The target is the 4-fold beta flower protein from Gammaproteobacteria.

Target sequence: MAETTLFDGSGAPVAYISDDAESNIYLWSGVAVAYIVDSHIYGFNGKHLGWFDQGIAWDEKGHPVGFVRSVCPKMAKLEPLKKLKKLLKLKSLRKLAPLRPLNKRAVSGWSLEEFLKQGAK

Starting antibody Fv, with each chain numbered sequentially: VH: EVQLQQSGAEVVRSGASVKLSCTASGFSISEAVIHWVKQRPEKGLEWIGWINSAGFTSYVPKFQGKATMTADTSSNTAYLQLSSLTSEDTAVYYCNAVEWDGNIMSSYWGQGTLVTVSA VL: DIVMTQSQKFMSTSVGDRVSITCKASQNVNKEFAWYQQKPGQSPKLMIYSASSRYTGVPDRFTGSGSGTDFTLTISNMQSEDLADYFCQQYGSDIVTFGAGTKLELK

In silico complex, binder last:
């Protein structure tokens, strides 16, 4: 199965969604920092980060923060070679997700890397 | 069977507008970036711009205001509208769908649509 | 805009020859670069993408090389069906640009 790359708003490849059963999100370094369950993005620390649907990662204010290649706002750049995946840390219990806001057009104030690292243990 | 089918040749008056279509079969345009390319007789390839399924676009500056790209994922069709036509707009117009699986590219070309602008 | 320069507008060649077509970008495009072939009355056909990756169905005699600003398409053992126009393209920015083309002709 192909793994899905997440690009930031400048078209840079920042992370990828693994093809594993837990849909872990890895930084290009091989470190998993988040995962997807039922369109919700959670950090390994249990924090709710946002939503993933229509190829877009949405932050908690409803702003787009990350993009698959086909919906990227800039021309997506070539992906580097993936480093070996590092061992997964234990996932903390998920905190309660807030009500989902309306999707907004303006790109998030978060960089995609900073957004994902909010969930790091 | 993957195919991009473009609309038929157009003969239009100077000053008018025309809307060209590009319909995909065998794949979804939601997975692709759609590029439009102009080619006048005995000329090279001239890039107009690209559009993706989220509605993001990029245009070469000379085509801003001349060309408008749209896409309708429900009909699997991309459109190019050309306005305020002049003889300089007489050309063949191609659509090109590009999609990626990792770093592996798939690139599909339509057959081209001839637009002829009459005085 | 990134200007793509193909300094050779025409190249004379013979069947069996090794032919090299060059293209220079005005700015670094890394490997976001492609070669196209076009014959009269036909749509362009992608030959090489990502500077050196051969597109599906393209014969092994076509080789792309280069990175950054200087790129080369090499055709080993040239065949009569390889007589065509060849265009370079960069897609390293939001605005895609093509070179003006190089036409291969028989001597």
């Amino acid at each position: 199965m192909a793994e899905t790359t997440l690009f930031d708003g400048s078209g840079a490849p920042v992370a990828y969604i693994s093809d594993d059963a837990e849909s872990n999100i890895y930084l290009w370094s091989g470190v998993a920092v988040a995962y997807i369950v039922d369109s919700h993005i959670y950090g390994f620390n249990g924090k709710h980060l946002g939503w993933f649907d229509q190829g877009i990662a949405w932050d908690e204010k409803g702003h787009p923060v990350g993009f698959v290649r086909s919906v990227c706002p800039k021309m997506a750049k070539l992906e580097p070679l993936k480093k070996l995946k590092k061992l997964l840390k234990l996932k903390s219990l998920r905190k309660l997700a807030p009500l989902r806001p309306l999707n907004k057009r303006a790109v998030s104030g978060w960089s995609l890397e900073e957004f994902l690292k909010q969930g790091a243990k | 069977e993957v195919q991009l089918q473009q609309s038929g040749a157009e003969v239009v008056r100077s000053g008018a507008s025309v809307k060209l279509s590009c319909t995909a079969s065998g794949f979804s345009i939601s997975e692709a970036v759609i590029h439009w390319v102009k080619q006048r007789p005995e000329k090279g390839l001239e890039w107009i711009g690209w559009i993706n399924s989220a509605g993001f676009t990029s245009y070469v500056p000379k085509f801003q205001g001349k060309a408008t790209m749209t896409a309708d994922t429900s009909s699997n069709t991309a459109y190019l509208q050309l306005s305020s036509l002049t003889s300089e707009d007489t050309a063949v117009y191609y659509c090109n769908a590009v999609e990626w699986d990792g770093n592996i590219m798939s690139s599909y070309w339509g057959q081209g649509t001839l637009v002829t602008v009459s005085a | 805009d990134i200007v793509m320069t193909q300094s050779q507008k025409f190249m004379s060649t013979s069947v069996g020859d090794r032919v090299s077509i060059t293209c220079k970008a005005s700015q670094n495009v890394n490997k976001e670069f492609a070669w196209y072939q076009q014959k009269p009355g036909q749509s362009p056909k992608l030959m090489i993408y990502s500077a050196s990756s051969r597109y599906t169905g393209v014969p092994d005699r076509f080789t792309g090389s280069g990175s950054g600003t200087d790129f080369t398409l090499t055709i080993s053992n040239m065949q009569s069906e390889d007589l065509a126009d060849y265009f370079c393209q960069q897609y390293g920015s939001d605005i895609v640009t093509f070179g003006a083309g190089t036409k291969l002709e028989l001597k």

Every structure and binding outcome described here came from computation rather than experiment.

## Design 1: Light-chain position 91

The first change, light-chain Tyr91→Phe in CDR-L3, was a predicted improvement. The tyrosine had only grazed target Met75, whereas the phenylalanine rested against target Leu78. Removing the hydroxyl leaves a wholly nonpolar ring, which probably made a better neighbor for leucine. This design became the running best.

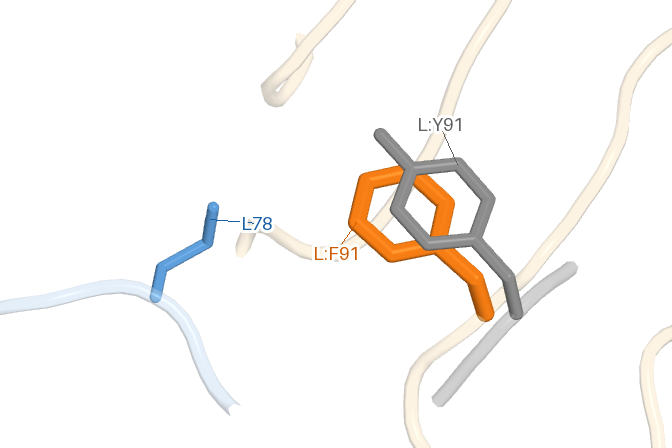
Light-chain Tyr91→Phe beside target Leu78, with the old side chain in gray, the new one in orange and the target's residues in blue. The close-ups each come from a single predicted structure, whose polar contacts are dashed; a bond that most other predictions lack is treated as absent in the text.

## Design 2: Changes in CDR-H2 and CDR-L3

With heavy-chain Trp50→Gly and Ser53→Gly and light-chain Asp94→Thr, predicted affinity was far lower than that of the running best. The variant could not be placed reliably on the target.

Trp50 had lain across target Pro73, Lys74 and Met75, while Ser53 had only brushed target Ser70 and Val71. Asp94 had contacted target Lys74 and hydrogen-bonded to the Met75 backbone. Losing a large ring and a negative charge near lysine could both have hurt, but their effects could not be separated. All three changes were discarded.

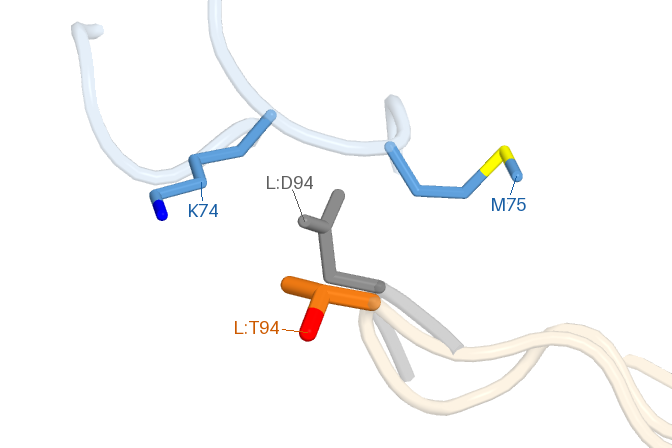
Light-chain Asp94→Thr near target Lys74 and Met75, with the variant laid onto the earlier design's pose.

## Design 3: Heavy-chain position 56

The model estimated that heavy-chain Phe56→Val greatly diminished binding. The phenylalanine, in CDR-H2, had sat against target Cys72 and Pro73, and with valine no dependable binding arrangement emerged. Aromatic faces stack well on proline rings, and a short, branched side chain probably could not supply that surface. Phe56 stayed.

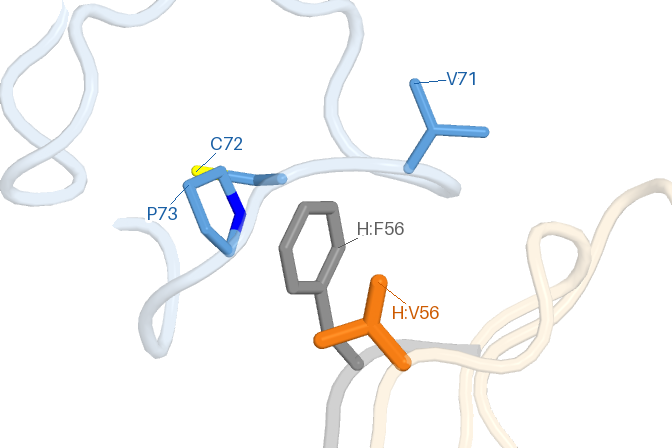
Heavy-chain Phe56→Val near target Val71, Cys72 and Pro73, with the variant laid onto the earlier design's pose.

## Design 4: Changes in three loops

With heavy-chain Phe56→Tyr and Trp100→Tyr and light-chain Ser50→Val, computed binding came out about equal to the running best. Tyr56 kept the contacts with target Cys72 and Pro73 and also reached Phe67 and Arg105. In CDR-H3, Tyr100 lay against target Arg69 and Leu78 as the tryptophan had, and its backbone added a hydrogen bond to Arg69. In CDR-L2, Val50 leaned on target Leu78, which the serine had scarcely reached.

The added contacts brought no net gain, although opposing effects may have canceled. None of the changes was kept.

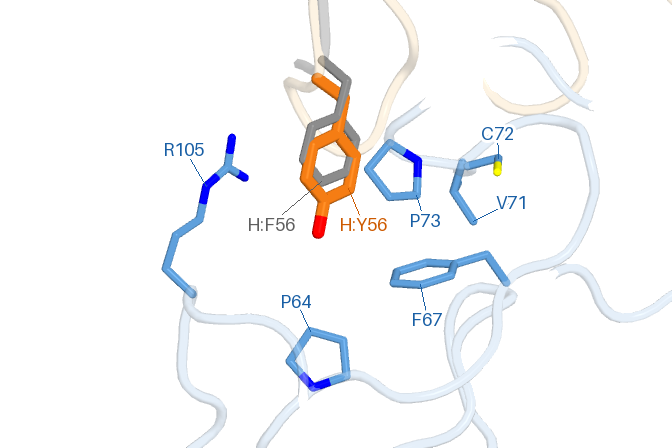
Heavy-chain Phe56→Tyr among target Pro64, Phe67, Val71, Cys72, Pro73 and Arg105.

## Design 5: Heavy-chain position 102

Heavy-chain Gly102→Phe, in CDR-H3, was predicted to be a neutral change. The glycine had made only glancing contact with target Ala2. The new ring reached target Trp28, Glu79 and Lys82, and heavy-chain Phe56 picked up a contact with target Val71. Covering a partly charged patch with a nonpolar ring may have cost as much as it gained. Gly102 was retained.

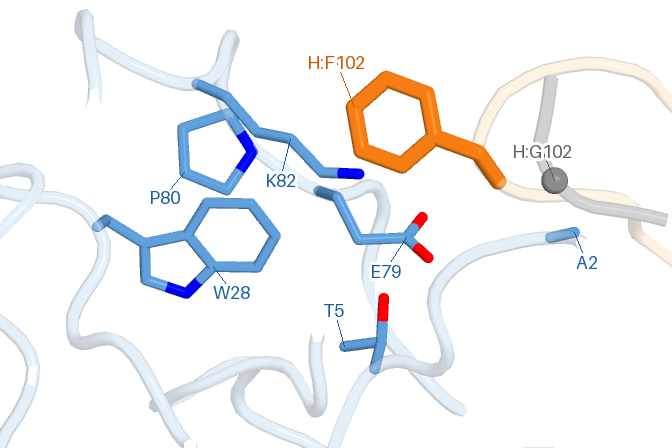
Heavy-chain Gly102→Phe with target Ala2, Thr5, Trp28, Glu79, Pro80 and Lys82.

## Design 6: Another residue at heavy-chain 56

The heavy-chain Phe56→Trp variant had a higher predicted affinity than the running best. Tryptophan preserved the contacts with target Cys72 and Pro73 and extended to Arg105 and Val107, although light-chain Glu32 lost its contact with target Lys77.

The broader indole ring seemed to bridge two stretches of the target that are distant in sequence. Its face suits proline and valine, and it can also lie favorably alongside arginine. Trp56 was carried into the new running best.

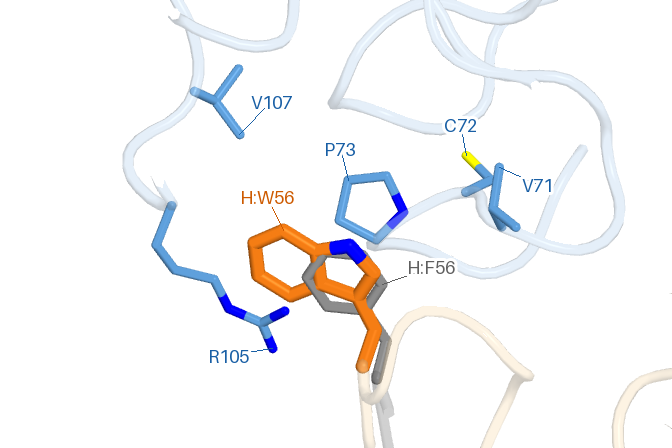
Heavy-chain Phe56→Trp with target Val71, Cys72, Pro73, Arg105 and Val107.

## Design 7: Changes in CDR-H2 and CDR-L1

The model estimated that heavy-chain Trp50→Gln and Ser53→Met, together with light-chain Glu32→Ile, sharply diminished binding. It found no trustworthy position for this variant on the target.

The changes removed the ring covering target Pro73, Lys74 and Met75 and added bulk where Ser53 had skimmed target Ser70 and Val71. They also replaced Glu32, which had touched target Leu78 and hydrogen-bonded to its backbone, with a side chain unable to form hydrogen bonds. Any of these could have contributed, and the set was dropped.

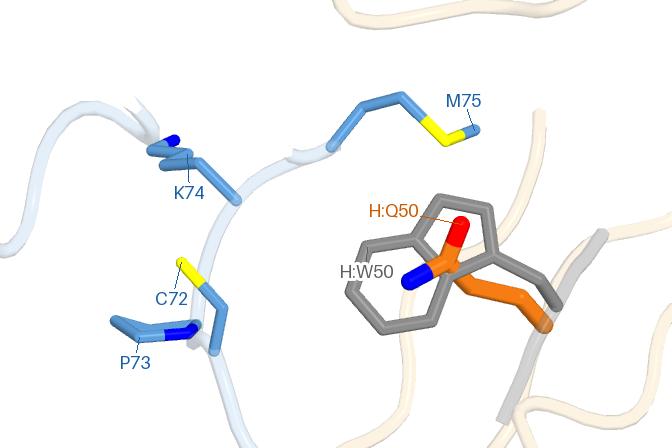
Heavy-chain Trp50→Gln near target Cys72, Pro73, Lys74 and Met75, with the variant laid onto the earlier design's pose.

## Design 8: Changes across both chains

With heavy-chain Glu31→His and Gly55→Ser and light-chain Gly92→Tyr, predicted binding came out stronger than for the running best. His31, like the glutamate, only brushed target Ser70, and Ser55 kept the backbone hydrogen bond that the glycine had made to target Arg105.

In CDR-L3, Tyr92 retained its position's backbone hydrogen bond to target Lys77 and also laid its side chain against that residue. An aromatic ring fits well along the hydrocarbon stem of lysine, making this a plausible source of the gain, but it was never tested alone. All three changes entered the running best.

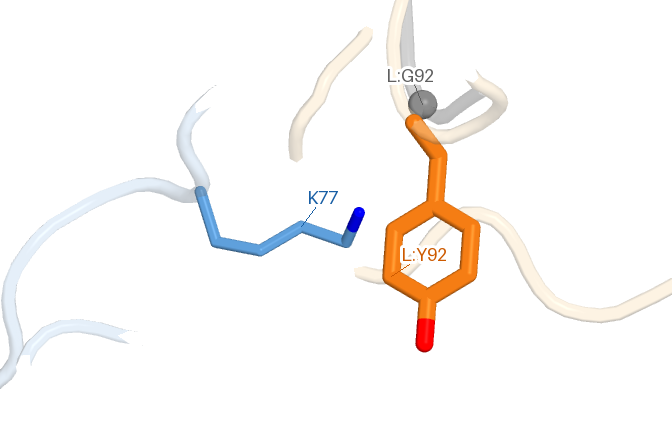
Light-chain Gly92→Tyr beside target Lys77.

## Design 9: Heavy-chain position 32

Heavy-chain Ala32→Pro, in CDR-H1, was a large predicted setback. The alanine had been in marginal contact with target Ser70, and the proline made no persistent contact. Elsewhere, heavy-chain Asn103 no longer nestled against target Glu79.

These small losses hardly explained the size of the effect. Proline restricts the backbone and lacks an amide hydrogen, so it may have disturbed the loop and its neighbors. Ala32 stayed.

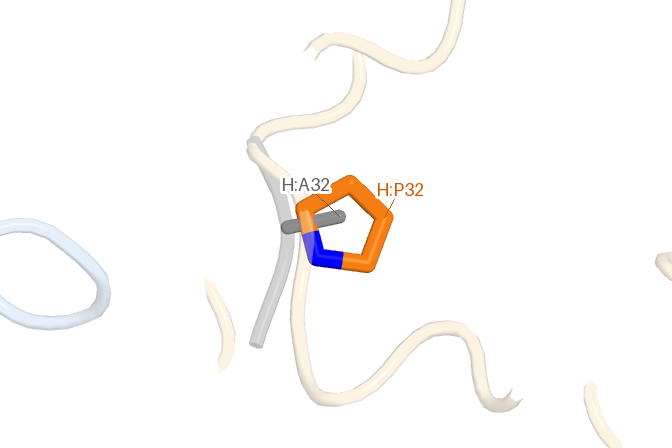
Heavy-chain Ala32→Pro, with no target residue close enough to be drawn.

## Design 10: Changes in CDR-H2 and CDR-H3

Combining heavy-chain Trp50→Leu, Trp56→Val and Asp101→Tyr gave a far lower computed affinity than that of the running best. The antibody shifted on the target. Leu50 held only Pro73 of the target's Pro73–Met75 stretch. Val56 touched target Pro64, Phe67, Pro73 and Val107 but lost Cys72 and Arg105. Tyr101 had no steady partner, where the aspartate had grazed target Ala2.

Heavy-chain Asn52 left target Ser70 and moved its hydrogen bond from the Cys72 backbone to that of Val71. Heavy-chain Ala54 traded target Val71 for Trp58, and heavy-chain Val33 met Val71 instead. The two large rings may have been holding the loop in register, though no single change could be blamed. None was kept.

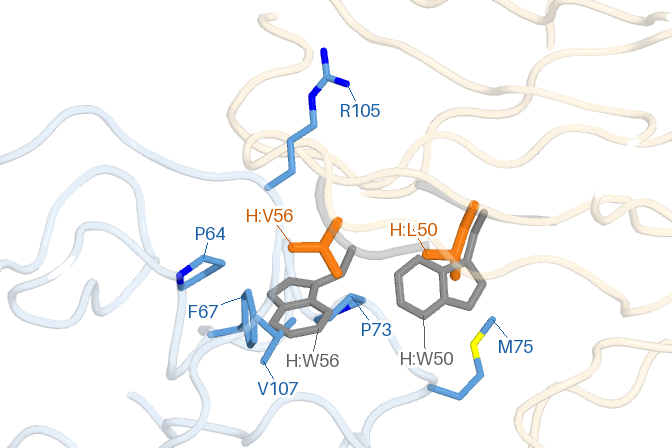
Heavy-chain Trp56→Val and Trp50→Leu with target Pro64, Phe67, Pro73, Met75, Arg105 and Val107, with the old binder laid onto the new pose.

## Design 11: Heavy-chain position 103

The model estimated that heavy-chain Asn103→Thr diminished binding. The asparagine, in CDR-H3, had rested against target Glu79 and hydrogen-bonded to its backbone, whereas threonine made no lasting contact. Although also polar, threonine is shorter and branches near the backbone, so it probably could not reach the same partner. Asn103 was retained.

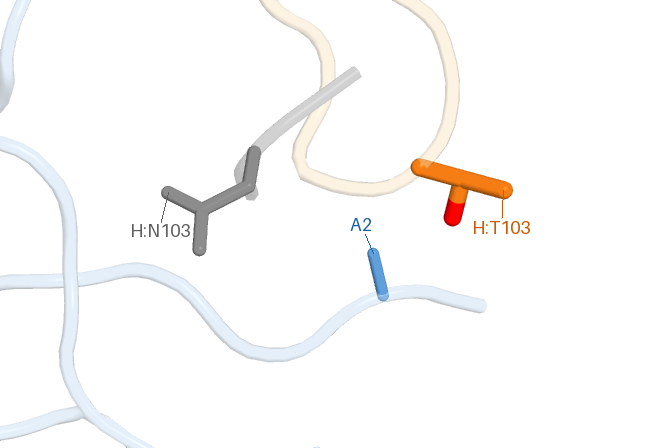
Heavy-chain Asn103→Thr near target Ala2, with the old binder laid onto the new pose.

## Design 12: Heavy-chain position 50

With heavy-chain Trp50→Ile, predicted binding came out much weaker than for the running best. Isoleucine kept the contact with target Met75 but lost Pro73 and Lys74. Heavy-chain Ala54 and Ser55 also lost their backbone hydrogen bonds to target Arg105, and heavy-chain Trp56 parted from target Cys72.

New hydrogen bonds, from heavy-chain Asn52 and Ser53 to the backbones of target Val71 and Ser70 respectively, did not compensate. Hydrophobicity alone was evidently insufficient, and the breadth of the indole probably helped seat the whole loop. Trp50 stayed.

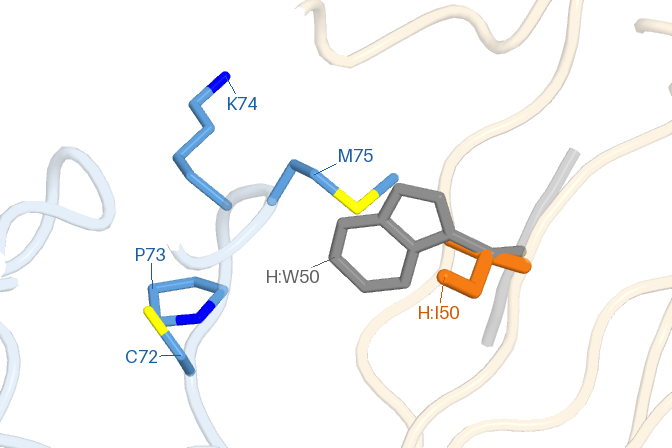
Heavy-chain Trp50→Ile with target Cys72, Pro73, Lys74 and Met75.

## Design 13: Heavy-chain position 30

Heavy-chain Ser30→Arg, in CDR-H1, was computed to be neutral. Both residues made only slight contact with target Ser70. The position seemed to lie at the rim of the interface, where a long, charged side chain could remain in solvent. The change was not adopted.

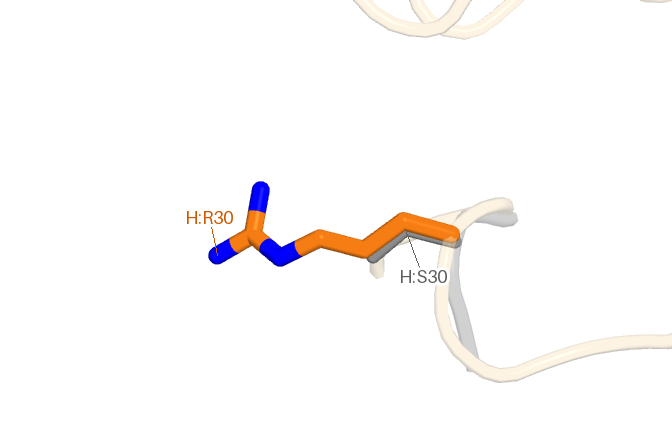
Heavy-chain Ser30→Arg, with no target residue near enough to be drawn.

## Design 14: Heavy-chain position 54

The predicted affinity of the heavy-chain Ala54→Asp variant was far below that of the running best, and no convincing complex was obtained. The alanine had fitted against target Val71 while its backbone hydrogen-bonded to target Arg105. A nearby arginine might seem to invite an acid, but the side chain here faced a nonpolar residue, where burying a larger, charged group was probably costly. Ala54 was kept.

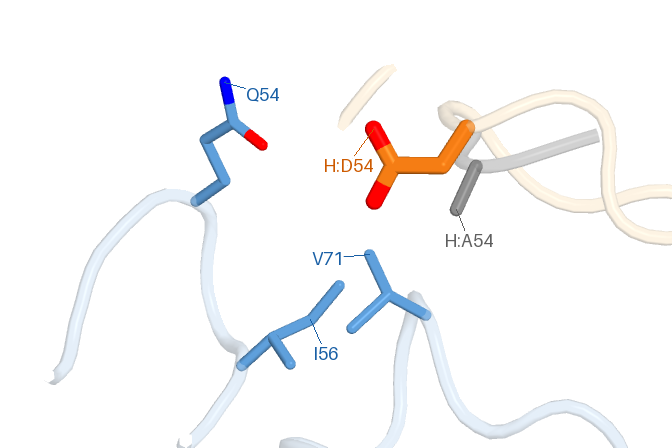
Heavy-chain Ala54→Asp with target Gln54, Ile56 and Val71.

## Design 15: Another residue at heavy-chain 50

The model estimated that heavy-chain Trp50→Gln, on its own, diminished binding. Glutamine only grazed target Met75 and gave up Pro73 and Lys74. As with isoleucine, heavy-chain Trp56 lost target Cys72, while heavy-chain Asn52 and Ser53 formed new hydrogen bonds to the target backbone.

The penalty was smaller than for isoleucine, perhaps because the backbone hydrogen bonds to target Arg105 survived. It was also smaller than in design 7, suggesting that the accompanying changes there had added to the damage. Trp50 remained.

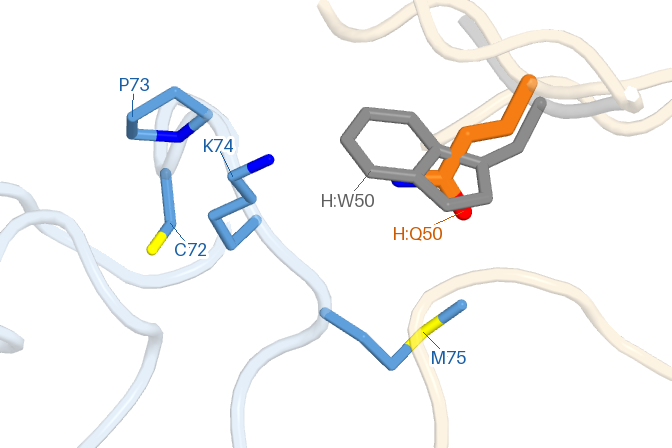
Heavy-chain Trp50→Gln with target Cys72, Pro73, Lys74 and Met75.

## Design 16: A return to heavy-chain 56

With heavy-chain Trp56→Met, computed binding came out far weaker than for the running best. Methionine held target Pro73 but lost Cys72, Arg105 and Val107. Heavy-chain Ala54 and Ser55 again lost their hydrogen bonds to target Arg105, and new ones between heavy-chain Ser53 and target Ser70 did not make up the difference. Together with the valine result, this suggested that the position needed a broad, flat ring. Trp56 stayed.

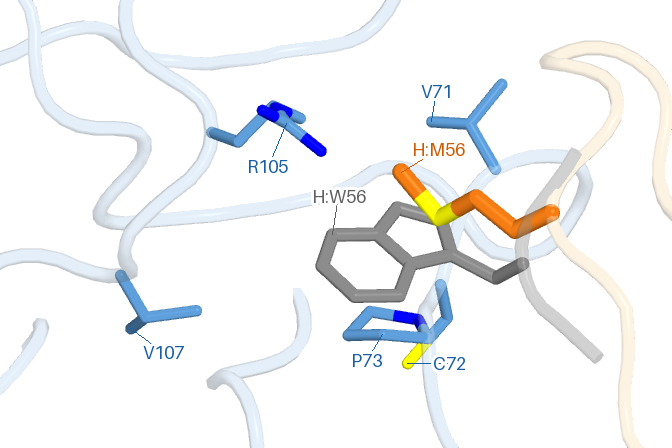
Heavy-chain Trp56→Met with target Val71, Cys72, Pro73, Arg105 and Val107.

## Design 17: Light-chain position 31

Light-chain Lys31→Arg, in CDR-L1, was predicted to leave binding about the same. Each side chain only skimmed target Leu78, so the exchange preserved the positive charge and added no real contact. Lys31 was retained.

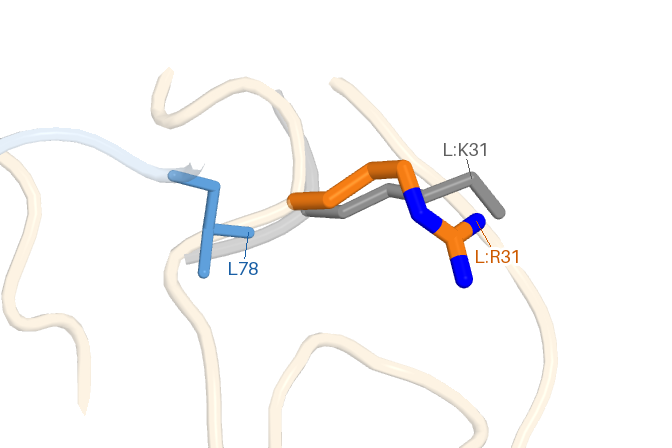
Light-chain Lys31→Arg near target Leu78.

## The resulting design

Design 8 was the best overall. It carried heavy-chain Glu31→His, Gly55→Ser and Phe56→Trp and light-chain Tyr91→Phe and Gly92→Tyr. Its interface was modeled with confidence, and it was predicted to bind far better than the starting antibody.

Final sequence: VH: EVQLQQSGAEVVRSGASVKLSCTASGFSISHAVIHWVKQRPEKGLEWIGWINSASWTSYVPKFQGKATMTADTSSNTAYLQLSSLTSEDTAVYYCNAVEWDGNIMSSYWGQGTLVTVSA VL: DIVMTQSQKFMSTSVGDRVSITCKASQNVNKEFAWYQQKPGQSPKLMIYSASSRYTGVPDRFTGSGSGTDFTLTISNMQSEDLADYFCQQFYSDIVTFGAGTKLELK

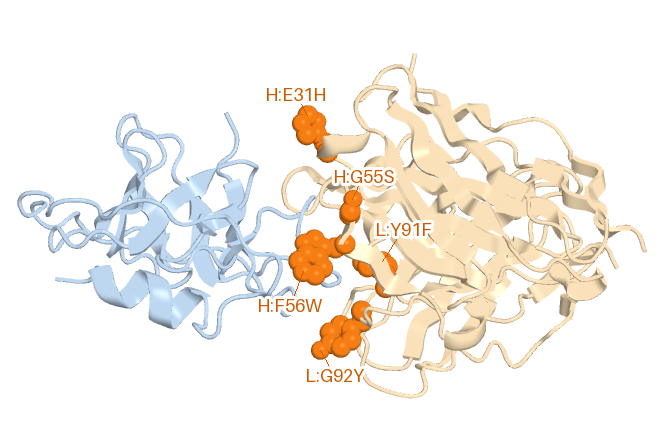
The whole final complex, with the target in pale blue, the binder in pale orange and the side chains that differ from the start as orange spheres.

## What the target wants from a binder

The predictions favored a binder that covered the target's Arg69–Glu79 stretch and reached across to Arg105 and Val107. CDR-H2 carried much of this interface. Heavy-chain position 50 did best with tryptophan over target Pro73, Lys74 and Met75. Heavy-chain position 56 needed an aromatic ring, preferably tryptophan. Between them, the favored arrangement had a small, nonpolar Ala54 against target Val71, Asn52 bonded to the target Cys72 backbone, and the backbones of residues 54 and 55 bonded to target Arg105.

Around target Lys77 and Leu78, the predictions favored light-chain Phe91 and, with less certain individual credit, light-chain Tyr92, alongside a ring at heavy-chain position 100. Heavy-chain Asn103 supplied a polar side chain that reached the target Glu79 backbone. Light-chain Glu32 and Asp94 also hydrogen-bonded to the target backbone, though neither was changed alone.

The predictions argued against smaller, nonaromatic residues at heavy-chain positions 50 and 56, and against aspartate at 54, proline at 32 and threonine at 103 of the same chain. Arginine at heavy-chain 30 or light-chain 31 and phenylalanine at heavy-chain 102 were tolerated but offered no predicted gain.